Scientist: The target is the ribosomal silencing factor RsfS from Peptoclostridium: MNDEIRSLVKTIYESIDDKLGEDIKILNLSGLSPIADYFVIATAGSDRQAKAIVKEIEDNLAKRGVFARGREGLASAAWILLDFGDIIVHIFKGEERKFYDLERIWKDAKDEKIENL

The starting design is a 64-residue minibinder: QSSSFRAARERERLKKKLAIAAYLLKKVARFFGGSDPDDPIIKASYDMLLELYNEALEALRKLR

Structure prediction before any mutation:
């Protein structure tokens, strides 16, 4: 069960990395919030790249029978949210990541390293 | 003109913050009716996200 979720996080990470997403951070929310087990956060350099990252994530998770339960921000790529249930993905364009400051809110979350997944 | 464009862009940024905060608030709210409705982790998560929402709402009001 936890192994499947961690495997999905790894797939998401690799999907982002394959599309040259930057500053990929994996936050472990265990003990801090019931909204998800993990946040995966990354930066895209442009609207086009952000949308390409989203498509790659969704395509690769669909191959495993996993689909987003909710999406926000797709029309403008400044902050895109994909909700896969136990994993929520946040894609920010450029400097929007600093402006929205999502990571400050979750400063107590463990920054999970990809090699530990 | 340039201040008008900057204000419009800032308004859209704040509206997006509201939408995402609202999404997360709705998601955490589903846990209040669970087996432990007074769970302090649920309440803290909700209060933190509500603060995010209200921050954006106040900024949007000031921006007009």
């Amino acid at each position: 069960m936890n192994d499947e979720i961690r495997s999905l996080v790894k797939t998401i990470y690799e999907s982002i990395d394959d599309k040259l997403g930057e500053d990929i951070k994996i936050l472990n929310l265990s003990g801090l919030s019931p909204i998800a087990d993990y946040f995966v956060i990354a930066t895209a350099g442009s609207d086009r790249q952000a949308k390409a990252i989203v498509k790659e994530i969704e395509d690769n998770l669909a191959k495993r029978g996993v689909f987003a339960r909710g999406r926000e921000g797709l029309a403008s790529a400044a902050w895109i949210l994909l909700d896969f249930g136990d994993i929520i993905v946040h894609i920010f364009k450029g400097e929007e990541r600093k402006f929205y400051d999502l990571e400050r809110i979750w400063k107590d979350a463990k920054d999970e390293k990809i090699e530990n997944l | 003109q340039s201040s008008s464009f900057r204000a419009a862009r800032e308004r859209e940024r704040l509206k997006k913050k509201l939408a995402i905060a609202a999404y997360l608030l709705k998601k955490v709210a589903r846990f209040f009716g669970g087996s432990d409705p007074d769970d302090p982790i649920i309440k803290a998560s909700y209060d933190m996200l509500l603060e995010l929402y209200n921050e954006a709402l106040e900024a949007l009001r000031k921006l007009r």

Where does it sit?

Colleague: Its first helix crosses the target's strand residues W79, L81 and D83, reaching F99 and Y100. Its second meets the target's G31–I35 loop, I105 and W106. All structures and outcomes here are computed, not measured.

Scientist: Binder K27 pairs with target D83, hydrogen-bonds to the I35 and G85 backbone and touches I88; binder L52 touches target I105. What's the verdict on K27E/L52I?

Colleague: Much weaker predicted binding, with no reliable pose. Glutamate probably repels target D83, though L52I may contribute.

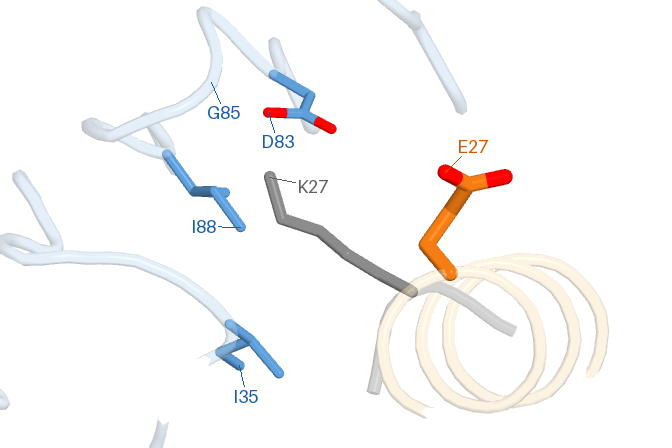
K27E overlaid on the earlier pose near target I35, D83, G85 and I88, with the old side chain gray, the new orange and target residues blue. These views use one predicted model apiece and draw its polar contacts as dashes; only those that persist from model to model count as bonds in the text.

Scientist: Binder R13 pairs with target E96 and contacts F99 and Y100. Binder K16 hydrogen-bonds to target S76 and, like binder I20, touches W79. Does R13K/K16A/I20L bind more tightly?

Colleague: Far less tightly in the prediction, which cannot settle on a placement. Shortening two anchoring side chains may explain it.

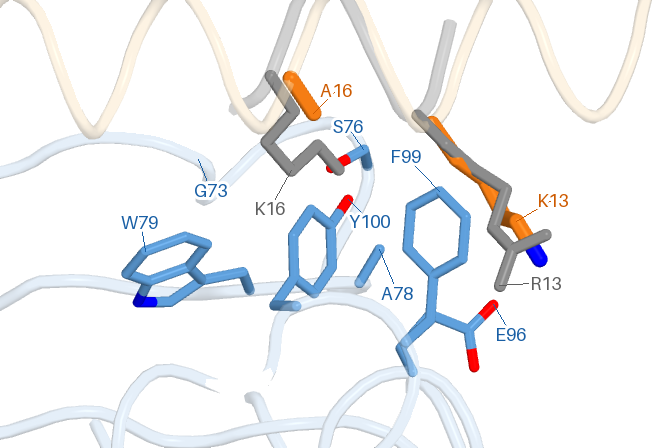
R13K and K16A near target S76, W79, E96, F99 and Y100.

Scientist: Binder I20 rests on target W79, while binder A44 has no lasting contact. Keep or cut I20M/A44R?

Colleague: Keep; predicted binding improves, making this the working design. M20 reaches target E72 and L81 as well as W79, while R44 finds no steady partner. Flexible methionine plausibly fits the strand surface better, though neither edit is isolated.

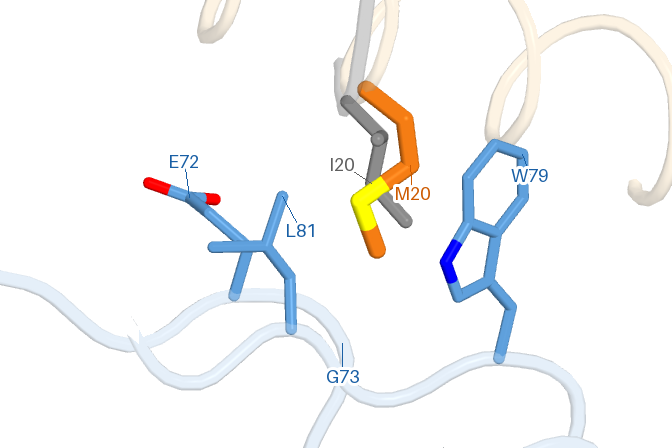
I20M near target E72, W79 and L81.

Scientist: Binder K17 touches target Y100 near the like-charged R104, K27 pairs with target D83, and binder I41 lies along target G31–S33. How would K17W/K27H/I41M compare?

Colleague: Much lower predicted affinity, and no dependable pose. Histidine, shorter and mostly neutral, probably cannot replace the lysine's salt bridge.

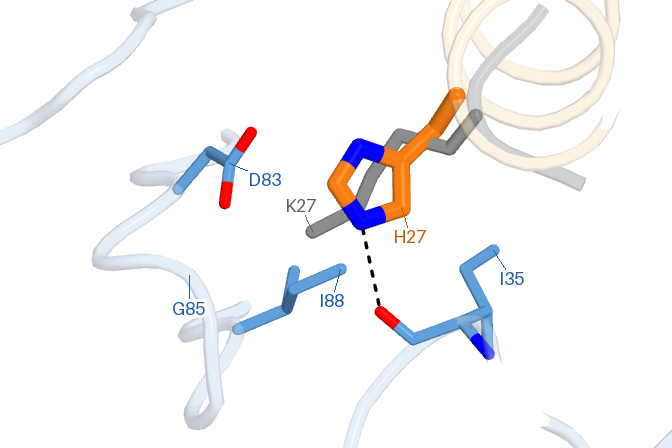
K27H near target I35, D83, G85 and I88.

Scientist: Binder F31 covers target P34; binder K43 and L50 make no stable contact. Is F31A/K43R/L50K better or worse?

Colleague: Far worse, as modelled. A31 still touches target P34, but binder V28 no longer does, and R43 and K50 find no partner. Losing aromatic cover over the proline may matter, as might effects on the binder's fold.

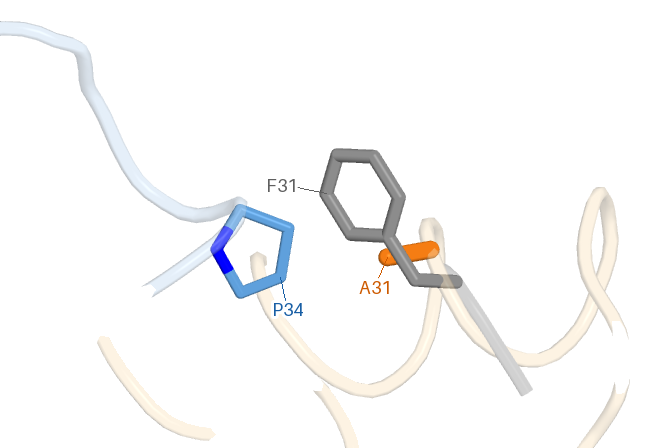
F31A beside target P34.

Scientist: Binder K27 holds target D83, binder I41 meets the target loop, and binder L49 touches target W106. Your verdict on K27N/I41V/L49F?

Colleague: Much weaker computed binding, without a credible pose. Asparagine lacks lysine's reach and charge, a likely cause among the three edits.

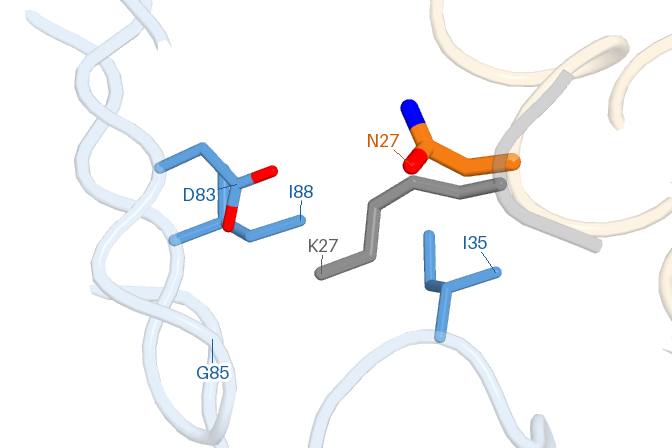
K27N near target I35, D83, G85 and I88.

Scientist: Binder S45 hydrogen-bonds to target S33, and binder M48 lies against target I105 and W106. Is S45P/M48T tighter?

Colleague: No, it is predicted to be far looser, with its placement uncertain. Proline removes the hydroxyl and may distort the second helix, while threonine offers less hydrophobic reach.

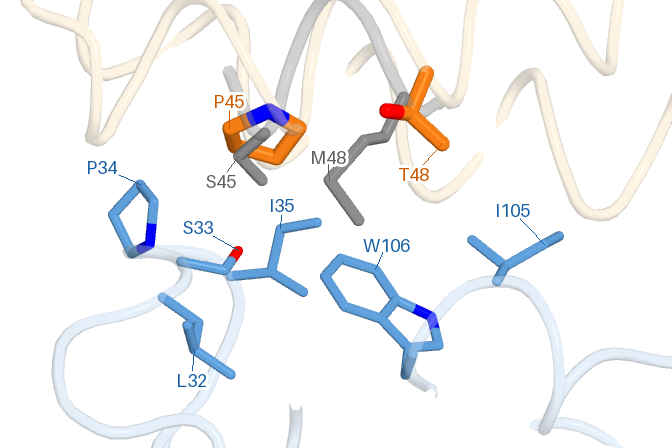
S45P and M48T near target S33, I105 and W106.

Scientist: Binder L24 touches target L81, and binder E55 pairs with target R104. Keep or cut L24F/E55D?

Colleague: Cut; predicted binding drops sharply. F24 adds target I35, F39 and H90, but D55 loses the salt bridge. The ring may crowd the site, so extra contacts need not mean a better fit.

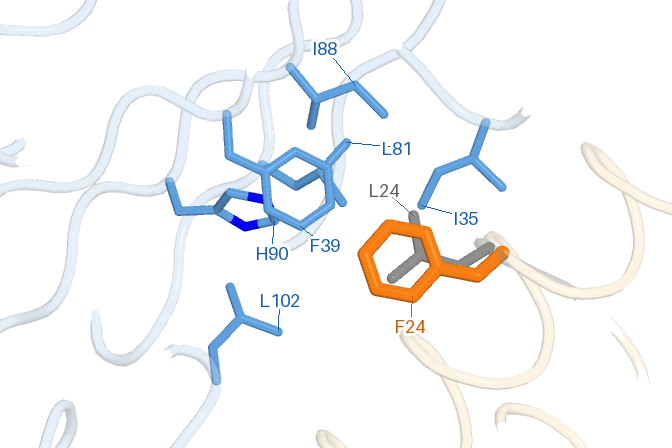
L24F near target I35, F39, L81 and H90.

Scientist: Binder R13 pairs with target E96, and both it and binder L14 touch target F99. How would R13M/L14F compare?

Colleague: Lower expected affinity. Both new residues touch target F99, and the backbone bond to Y100 survives. But the E96 salt bridge goes, as does binder E10's contact with F99. The missing charge is a plausible cause.

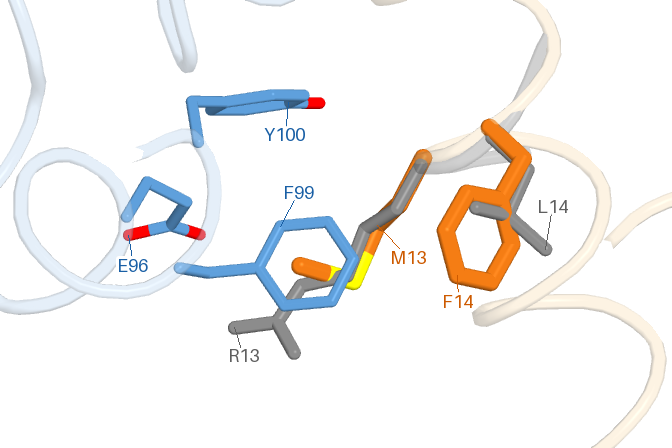
R13M and L14F near target E96, F99 and Y100.

Scientist: Binder M20 spans target E72, W79 and L81, binder L24 shares L81, and binder E55 pairs with target R104. Is M20F/L24F/E55G better or worse?

Colleague: Far worse in the prediction, with no convincing pose. Two rings a turn apart may overfill the interface, and glycine can loosen a helix.

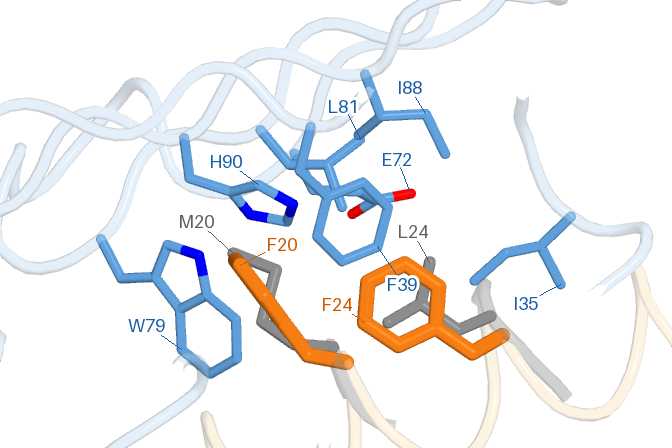
M20F and L24F near target I35, F39, W79, L81 and H90.

Scientist: Binder K16 hydrogen-bonds to target S76 and touches A78, W79 and Y100. Binder K17 also meets Y100, and M20 covers the target strands. What's the verdict on K16L/K17P/M20W?

Colleague: Much weaker predicted binding. L16 loses the bond to target S76, while W20 reaches target L102 and hydrogen-bonds to H90. P17 touches target W79 and Y100, but a proline within the helix probably outweighs any gain.

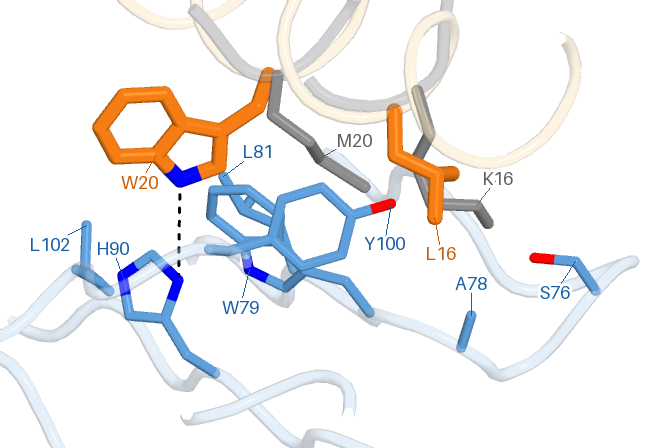
K16L and M20W near target S76, W79, L81, H90, Y100 and L102.

Scientist: Binder E10 touches target F99; binder S4 and A19 have no regular partners. Does S4A/E10L/A19Q bind more tightly?

Colleague: Yes, by prediction, so it becomes the working design. L10 gives target F99 a hydrophobic neighbour, Q19 hydrogen-bonds to target E72, and binder R13 now leans on Y100. A4 stays out of contact. The nonpolar match and the new bond could both help.

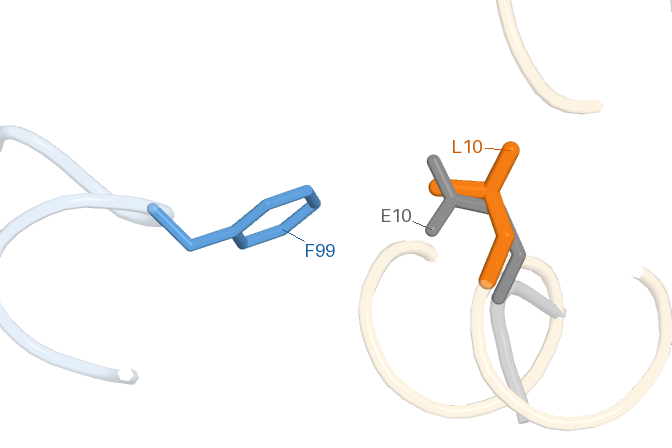
E10L beside target F99.

Scientist: Binder I41 lies along target G31, L32 and S33, while binder L18 and P37 lack steady contacts. Keep or cut L18A/P37A/I41Q?

Colleague: Cut; modelled binding worsens. Q41 trades target S33 for a hydrogen bond to the G31 backbone, and binder R13 stops leaning on Y100. The alanines make no contact but might affect the fold, leaving the cause unclear.

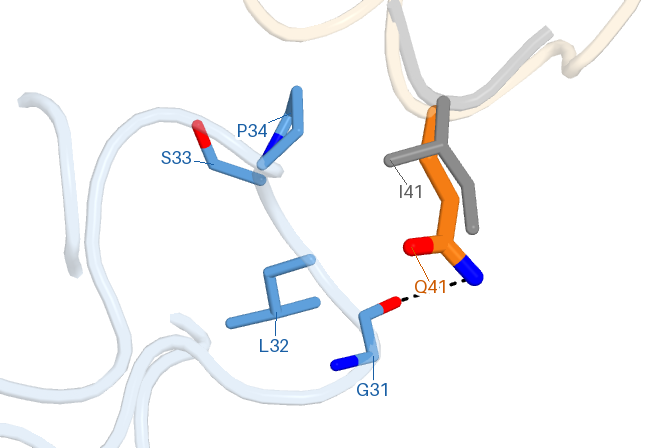
I41Q near target G31, L32, S33 and P34.

Scientist: Binder R9 pairs with target E96. Binder Y23 hydrogen-bonds to target D83 and touches G70, E72 and L81, while binder F31 covers target P34. How would R9Q/Y23F/F31Y compare?

Colleague: Much lower predicted affinity. Q9 loses its salt bridge, and F23 loses target G70 and the bond to D83. Y31 gains a bond to the target's P34 backbone, apparently too little compensation for leaving two acidic residues less well partnered.

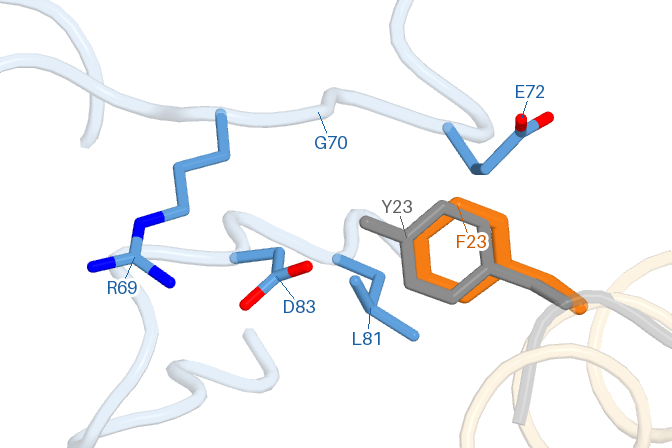
Y23F near target G70, E72, L81 and D83.

Scientist: Binder R13 and K27 pair with target E96 and D83 respectively, and binder M48 touches target W106. Is R13Y/K27Y/M48R better or worse?

Colleague: Far worse, as computed, with no trustworthy placement. Removing both salt bridges and putting a charge against a hydrophobic patch could each hurt.

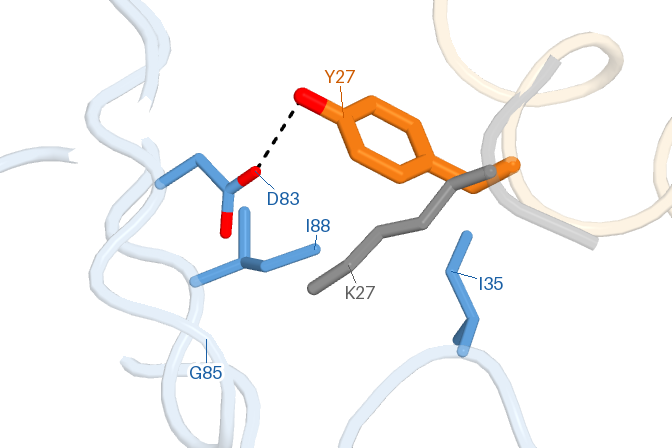
K27Y near target I35, D83, G85 and I88.

Scientist: Binder Y23 and K27 both hold target D83. Your verdict on Y23N/K27Y?

Colleague: Much weaker predicted binding, and the pose is unresolved. Target D83 probably loses both partners, and asparagine covers less of the strands than tyrosine.

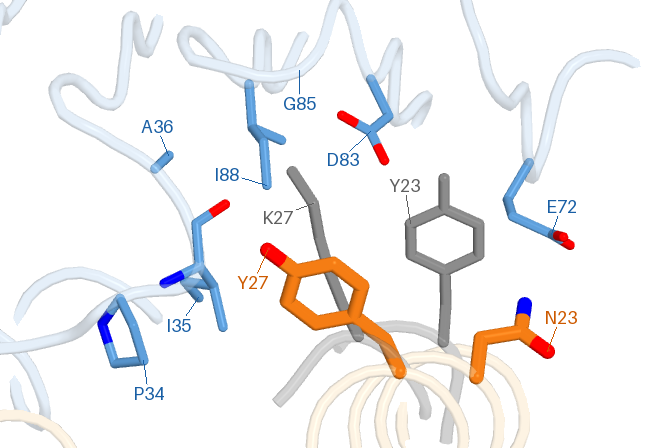
Y23N and K27Y overlaid on the earlier pose near target I35, E72, D83 and G85.

Scientist: Binder K16 hydrogen-bonds to target S76 and touches W79 and Y100. Binder I41 meets target G31–S33, and binder L52 touches target I105. Is K16I/I41Q/L52M tighter?

Colleague: Yes, it is predicted tighter and becomes the working design. I16 keeps the two target aromatics without the S76 bond, Q41 touches target G31 and L32, and M52 adds target W79. Binder E55's salt bridge disappears. Better hydrophobic cover of W79 may explain the gain; I41Q also appears in a losing variant, so its own value is uncertain.

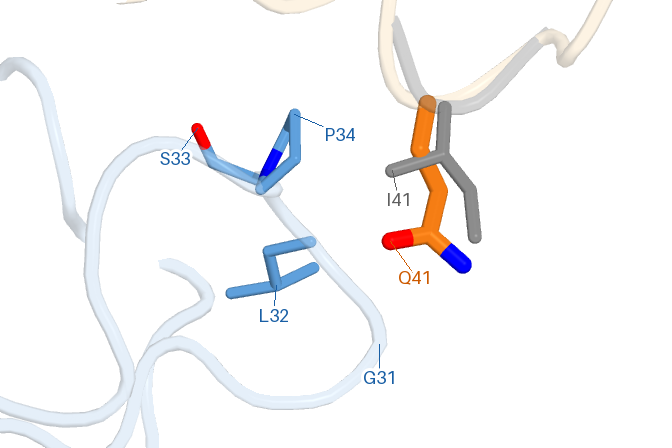
I41Q near target G31, L32, S33 and P34.

Scientist: Which design is best overall?

Colleague: That one, carrying S4A/E10L/K16I/A19Q/I20M/I41Q/A44R/L52M, with a confidently modelled interface and far stronger predicted binding than the start: QSSAFRAARLRERLKIKLQMAAYLLKKVARFFGGSDPDDPQIKRSYDMLLEMYNEALEALRKLR

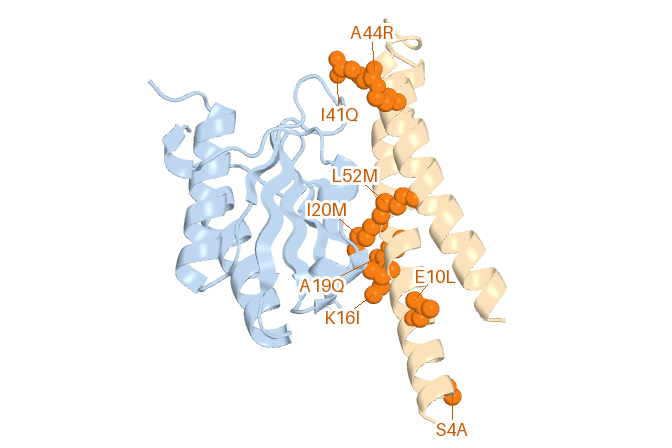
The final complex, with the target pale blue, the binder pale orange and side chains that differ from the start as orange spheres.

Scientist: So what does this target want?

Colleague: The predictions favor positive and polar partners for its acidic residues: binder K27 and Y23 at target D83, R9 and R13 at E96, and Q19 at E72. Every variant replacing K27 loses a reliable pose, though always alongside other edits.

They also favor nonaromatic hydrophobic side chains against its aromatic and nonpolar patches: binder L10 at target F99; I16, M20 and M52 around W79; L24 at L81; and M48 at I105 and W106. At the target loop, they favor retaining binder F31 over P34 and S45 for hydrogen bonds to L32 and S33.

Since the edits come in groups, each preference is an inference. On that basis, avoid removing the partners of target D83 or E96, crowding binder positions 20 and 24 with rings, and placing proline inside either helix.